Researcher: How does a small helical binder cover a patch where greasy and aromatic side chains lie among polar and charged ones? Burying the first kind pays, while burying the second without partners costs. The target is an aldehyde-activating protein from Alphaproteobacteria.

Target sequence: MSQSETRGGGCLCGKIRYSVPSEPAGVVVCHCEDCQKQTASAFSLIAIYQQADVAVQGECSVFETTGASGSPVQRNFCGNCGSPIYSETHSGREAGLAFLKAGTLDDVSDLAPTAHFWVSSKQPWVQLPEGAVAIPKE

Starting minibinder: SIIARYLLQIPRDGIGPEEKQEAVLRGMIEEGESEDLIRRMRKALRNFRRNGMTLEVREQLYRILHKLYPFQ

Computed backbone of the complex, before any changes:
Amino acid sequence: MSQSETRGGGCLCGKIRYSVPSEPAGVVVCHCEDCQKQTASAFSLIAIYQQADVAVQGECSVFETTGASGSPVQRNFCGNCGSPIYSETHSGREAGLAFLKAGTLDDVSDLAPTAHFWVSSKQPWVQLPEGAVAIPKE
Amino acid sequence: SIIARYLLQIPRDGIGPEEKQEAVLRGMIEEGESEDLIRRMRKALRNFRRNGMTLEVREQLYRILHKLYPFQ
Repeated sequence: MSQSETRGGGCLCGKIRYSVPSEPAGVVVCHCEDCQKQTASAFSLIAIYQQADVAVQGECSVFETTGASGSPVQRNFCGNCGSPIYSETHSGREAGLAFLKAGTLDDVSDLAPTAHFWVSSKQPWVQLPEGAVAIPKE
Repeated sequence: SIIARYLLQIPRDGIGPEEKQEAVLRGMIEEGESEDLIRRMRKALRNFRRNGMTLEVREQLYRILHKLYPFQ
């Protein structure tokens, strides 16, 4: 019961571990340039959770930026190995949403994204699935 | 937020009957959501009523969710 209802993940070095519900509220991709730099990849795969459902052991370092929307974005990462763990906006900190970097989950094989954001910044060699929801900006 | 929870459940449960749609709009007004968000939601729901759950409607709904909680 408990293992099928939660899934785990963490940073590369193991100093940060977390537990979340097995089913996220949503899975999306962000193609913005900040996400590309933050993840050192062509995009960020995001599993959306309620903030209260994310149980973290270990202490993340925080880097705050102003996101493409103009709102502050707080990026939680492992200070030892650099792995990005999750992000949140200023408004989302009050029992809001957490945007988990899904690549830090132990198993993401069943978490396909349903929408793509900031496709105006998408690398030209990345192909979107046929009929995918694709949002250029905002 | 009532609107965020409504939007996140749509992939599983669908958009719901007109009564639920109007209740969500009324809740947005009562909770003091911005006029821009209320206008965007009303437009998306009208598009849904005319055309069903098209790609455009899905894009409109996701844009509203992203404005509430910009993903990064």

Modeller: The binder's helix 4 and the loop after it make most of the contacts, with some help from helix 1. These structures and outcomes all come from prediction rather than measurement, so real binding may differ.

Researcher: What does the substitution E59L in helix 4 do?

Modeller: It scores below the starting design. The binder's E59 rests against the target's V133. Leucine might seem a natural partner for valine, but the variant has no reliable placement on the target, so contacts cannot explain the drop.

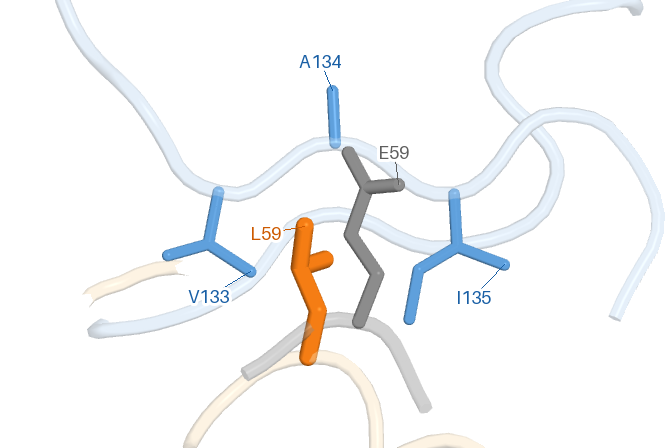
E59L near target V133, A134 and I135, with the old side chain gray, the new one orange and target residues blue. In every panel, a dashed line is a polar contact in that particular model; the text follows the consensus of the predictions, so the two can differ.

Researcher: And P70L, in the loop after that helix?

Modeller: That scores above the start and becomes the best design so far. Leucine touches the target's S69, as proline does. The binder's L8 shifts from target L97 to I48, its Y62 packs against target T114, and its R63 hydrogen-bonds to the backbone of target E138, though its Q72 leaves target V73. Removing proline's rigid ring may let the binder settle differently.

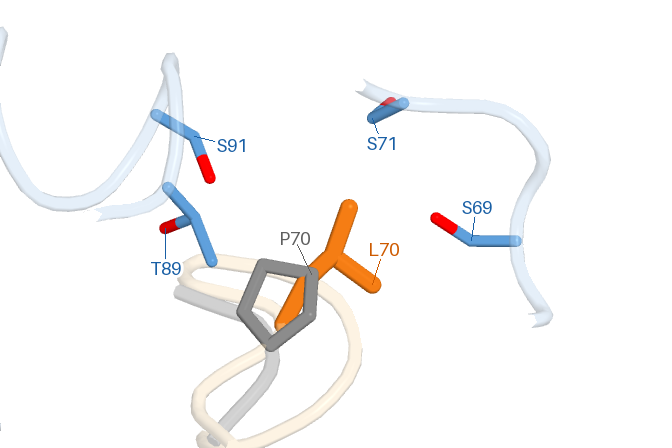
P70L beside target S69, S71, T89 and S91.

Researcher: What about L8F, R63H and L70Y together?

Modeller: They score far below the P70L design. Aromatic rings replace the binder side chains that meet the target's A25 and I48, I135 and E138, and S69, respectively. The rings may fit poorly, but no dependable complex emerges, and none can be singled out.

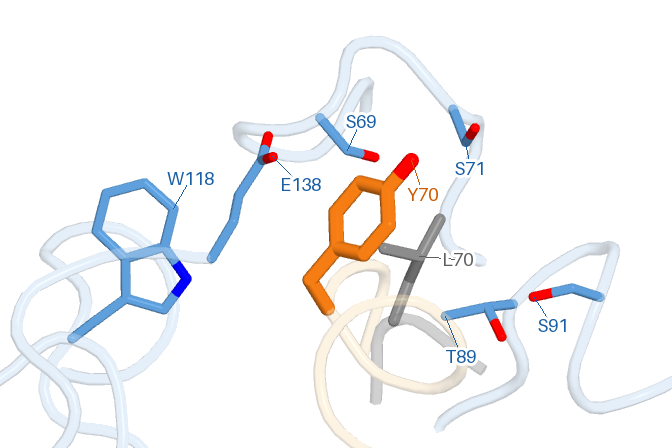
L70Y laid onto the earlier pose, near target S69, T89 and S91.

Researcher: How does the step with P11K, R58M and Y62L fare?

Modeller: Far below the best design so far, with the binder's position uncertain. Its P11 only grazes target T114, and its R58 leans on target V133. Its Y62 hydrogen-bonds to target T114 and covers A115, F117 and V133. Leucine lacks both hydroxyl and ring, a plausible cost, although the other substitutions may contribute.

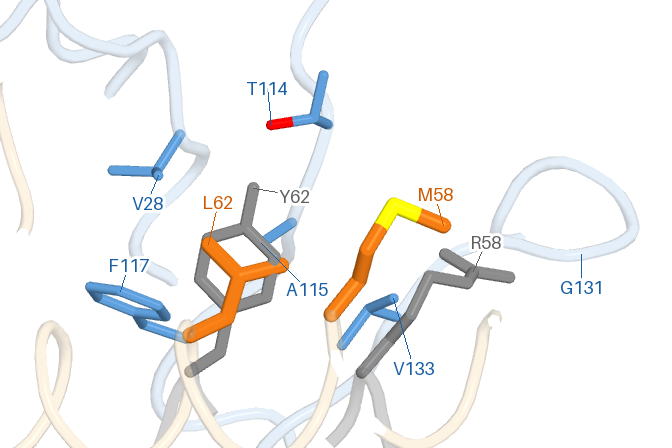
Y62L and R58M among target T114, A115, F117 and V133.

Researcher: What happens with Q72I, at the binder's C-terminus?

Modeller: The variant scores far below the P70L design. The binder's glutamine touches target C35 and hydrogen-bonds to R75, while its backbone bonds to target S87 and K101. Isoleucine's side chain cannot hydrogen-bond, which may be why no convincing arrangement is found.

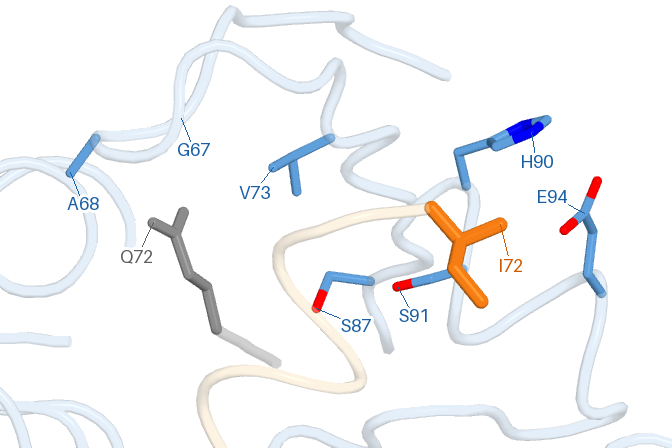
Q72I laid onto the earlier pose, near target V73, S87 and H90.

Researcher: And reversing a charge with E59R?

Modeller: This step lands far below the best design so far. Here the binder's E59 lies against target I135, with no salt bridge to lose. The arginine variant cannot be placed with confidence, and the cause is unclear.

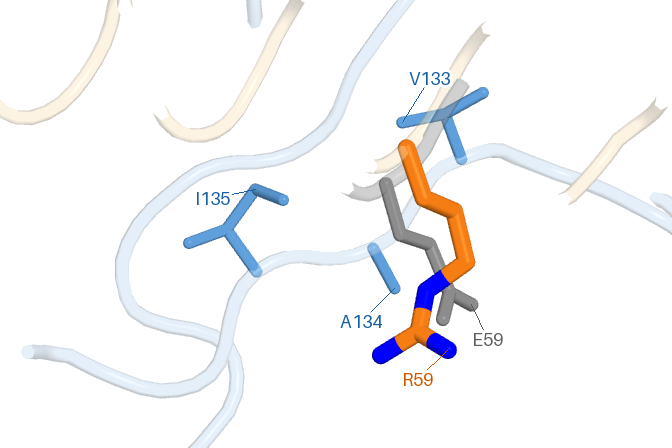
E59R near target V133, A134 and I135.

Researcher: What comes of L55F, H66I and L70F?

Modeller: Together they score far below the P70L design. The binder's F55 keeps target V133, and its I66 adds target I135 and E138 to F117. Its F70 moves from target S69 to I48, F99 and F117, while its F71 loses target V28 and I48. The neighbouring rings may compete for one hydrophobic patch, so new contacts need not mean a better fit.

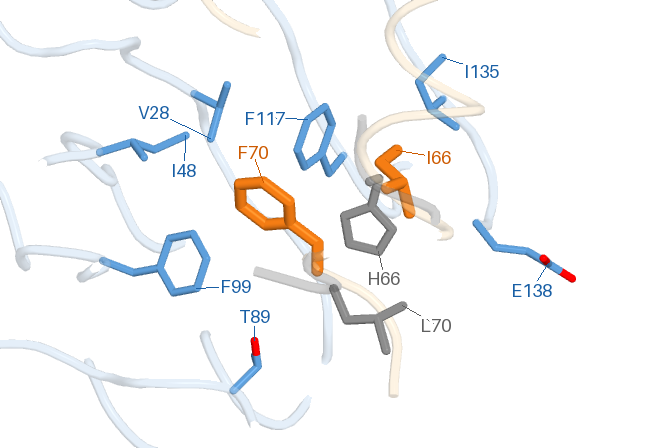
L70F and H66I among target I48, F99, F117 and I135.

Researcher: How about S1N, R58E and Y69F?

Modeller: The set scores far below the best design so far and has no trustworthy pose. Beforehand, the binder's S1 touches target A95, its R58 touches target V133, and its Y69 lies on target G92, A95 and L97. That tyrosine bonds to target T89 and S91 through its backbone, which phenylalanine retains, so the missing hydroxyl is no obvious explanation.

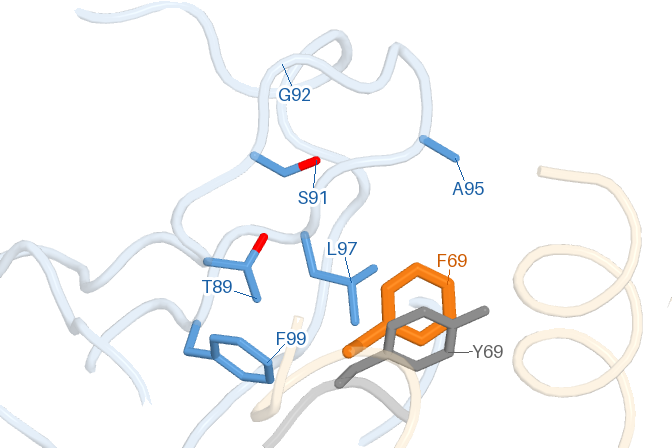
Y69F beside target T89, S91, G92, A95 and L97.

Researcher: And Y62I with K67Y and Y69W?

Modeller: Far below the P70L design again, without a settled complex. The binder gives up Y62's hydrogen bond to target T114 and K67's salt bridge with target E138, and carries a larger ring where Y69 meets target G92 and A95. Any of these could matter.

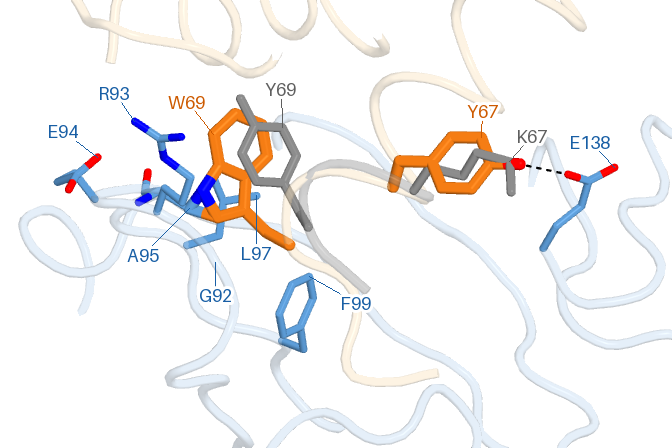
Y69W and K67Y near target G92, A95, L97 and E138.

Researcher: What do E59D, L70Y and F71K give?

Modeller: A variant that scores far below the best design so far. The substitutions alter the binder residues touching target I135 and S69, and replace F71, which sits among target V28, I48, F99 and F117. A charge would be costly in that greasy hollow, but with no reliable pose and two accompanying changes, this is only an inference.

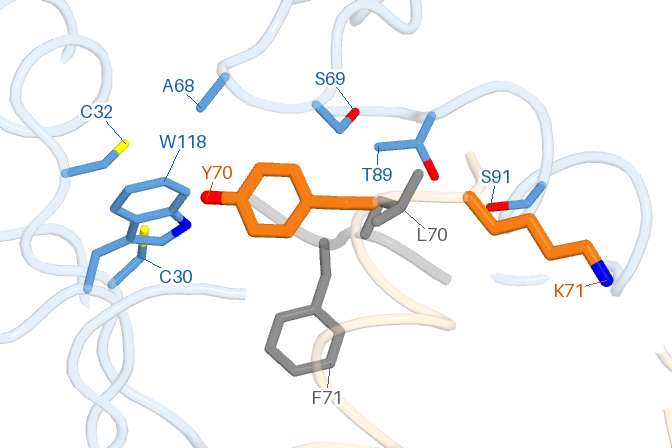
F71K and L70Y laid onto the earlier pose, near target C32, S69 and W118.

Researcher: What about P11L, I15K and E59R?

Modeller: This combination scores far above the P70L design, and all three substitutions are carried forward. The binder's R59 lies on target V133, where E59 lies on I135. Its A4 gains target L97, while its L55 loosens from target V133 and its Y69 loses the backbone bond to target S91. Neither L11 nor K15 holds a steady target contact.

Since E59R alone scores far below that same parent, the gain seems to need one or both companions. Perhaps replacing proline steadies helix 1, or lysine suits an exposed loop better than isoleucine.

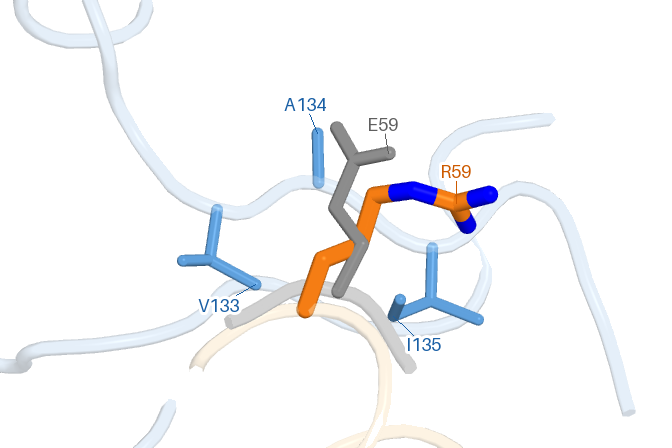
E59R alongside target V133, A134 and I135.

Researcher: How does H66K do on that background?

Modeller: It scores below its parent. Like histidine, the binder's lysine touches target F117, and it also reaches W118, I135 and the backbone of K137. However, the binder's F71 loses target V28 and F99 as its L70 moves onto F99 and F117, and its R59 leaves target V133. The longer side chain may gain its contacts by unseating others.

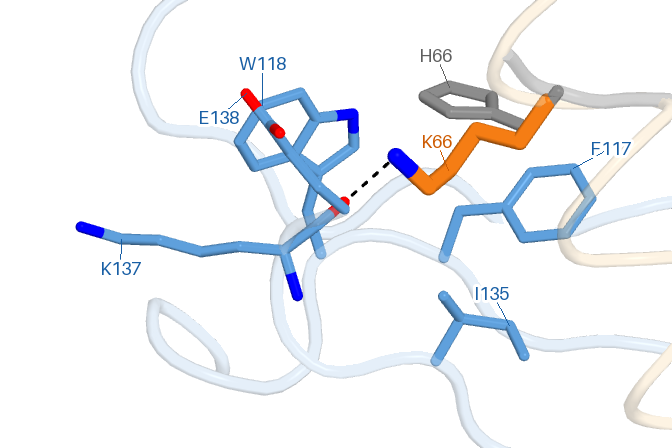
H66K among target F117, W118, I135 and K137.

Researcher: And A4L, R12L and L55M?

Modeller: That step falls far below the best design so far, leaving the placement doubtful. The binder's small A4 fits against target L97, its R12 forms a salt bridge with target E23, and its L55 just brushes target G131 and V133. Crowding or the lost charge pair could be responsible.

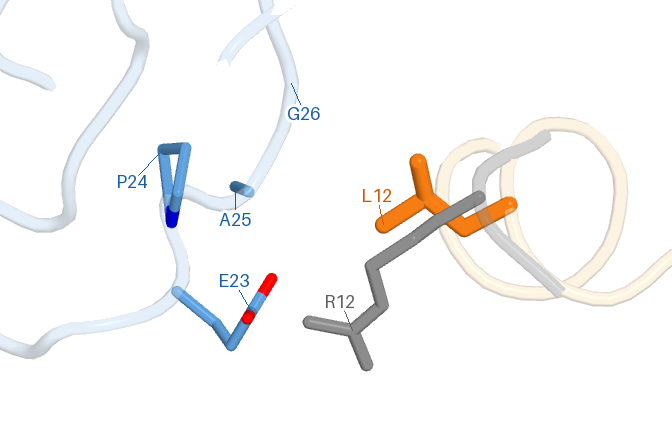
R12L near target E23, P24 and A25.

Researcher: What does Y62L do by itself?

Modeller: Alone, it scores far below the best design so far. The binder's leucine touches only target V28, giving up tyrosine's hydrogen bond to T114 and its packing on A115, F117 and V133. The binder's R12 also loses its salt bridge to target E23. This suggests the site needs the ring's breadth, its hydroxyl or both, consistent with the earlier variants lacking Y62.

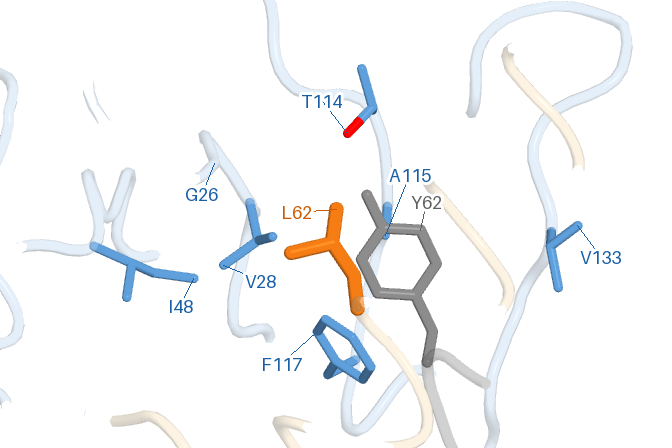
Y62L among target V28, T114, A115 and F117.

Researcher: What about L55T, R58S and F71I?

Modeller: They score above their parent, and all three are kept. The binder's T55, like leucine, hardly meets target G131 and V133, and its S58 only skims V133, where arginine packs. Its I71 keeps target F99 and F117, trading V28 and I48 for I46, so a branched aliphatic group appears to suit this hollow too. The binder's H66 gains target W118, and its Q72 regains target V73 while losing C35 and the bond to K101. No single substitution can take the credit.

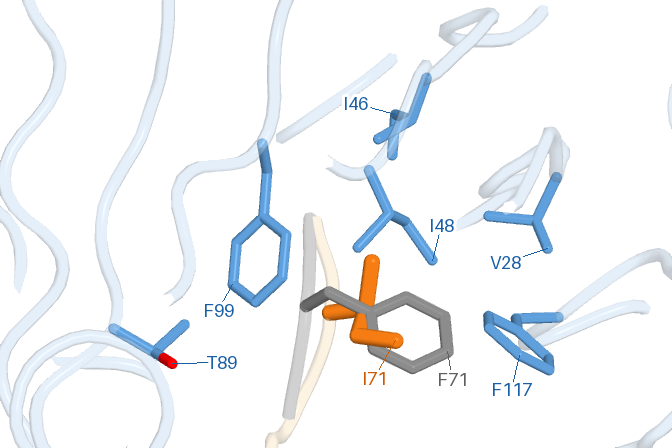
F71I among target I46, I48, F99 and F117.

Researcher: And S58P, I71M and Q72H?

Modeller: The result scores far below the best design so far. The binder's M71 leaves the hollow for target W118 and E138, and its L70 moves onto target F99 and F117. Its H72 keeps target V73 but loses the hydrogen bond to R75. Its P58 still skims target V133, but proline may distort helix 4, and the neighbouring R59 loses V133. These effects cannot be separated.

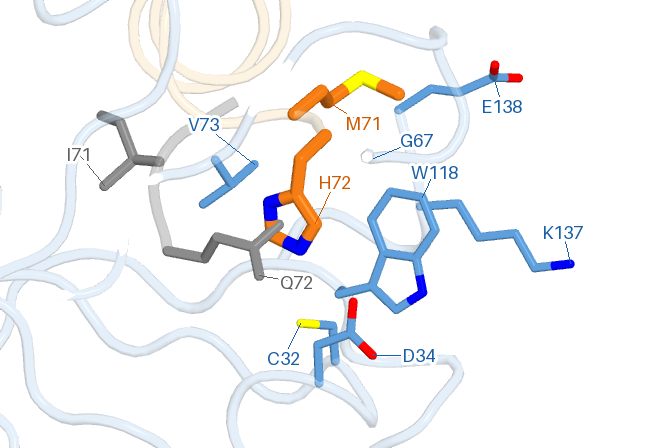
Q72H and I71M, with the old binder laid onto the new pose, near target V73, W118 and E138.

Researcher: Which design comes out best overall?

Modeller: The one carrying P11L, I15K, L55T, R58S, E59R, P70L and F71I. It scores far above the start, with a confidently predicted interface.

Final sequence: SIIARYLLQILRDGKGPEEKQEAVLRGMIEEGESEDLIRRMRKALRNFRRNGMTTEVSRQLYRILHKLYLIQ

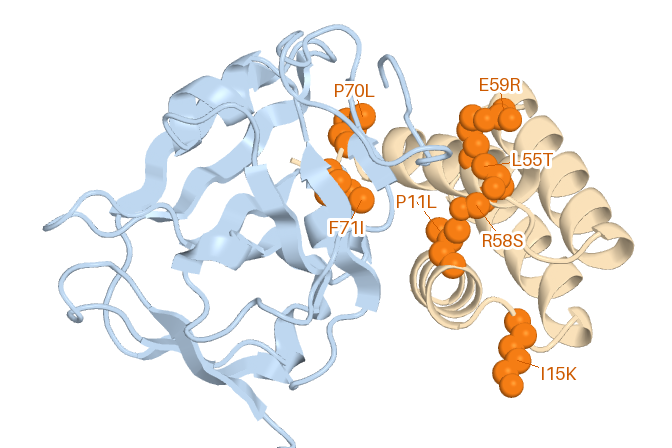
The final complex, with the target pale blue, the binder pale orange and side chains that differ from the start as orange spheres.

Researcher: So what does this target want from a binder?

Modeller: The predictions favor tyrosine at binder position 62, spanning target A115, F117 and V133 and bonding to T114. They prefer histidine to lysine at 66, beside target F117, and leucine to proline at 70. Position 71 suits a hydrophobe that stays seated on target F99 and F117, such as isoleucine or phenylalanine, and 72 suits glutamine, bonding to target R75.

The binder's A4, L8 and Y69 cover the target's A25, I48 and L97, and its R12 pairs with target E23, though these are only changed in groups. Positions 55 and 58 tolerate small polar residues, while arginine at 59 is favored only alongside P11L and I15K.

The predictions argue against aliphatic replacements for binder Y62 or Q72 and, less directly, against a charge at 71 or an aromatic ring at 70. They also discourage adding contacts that displace existing ones.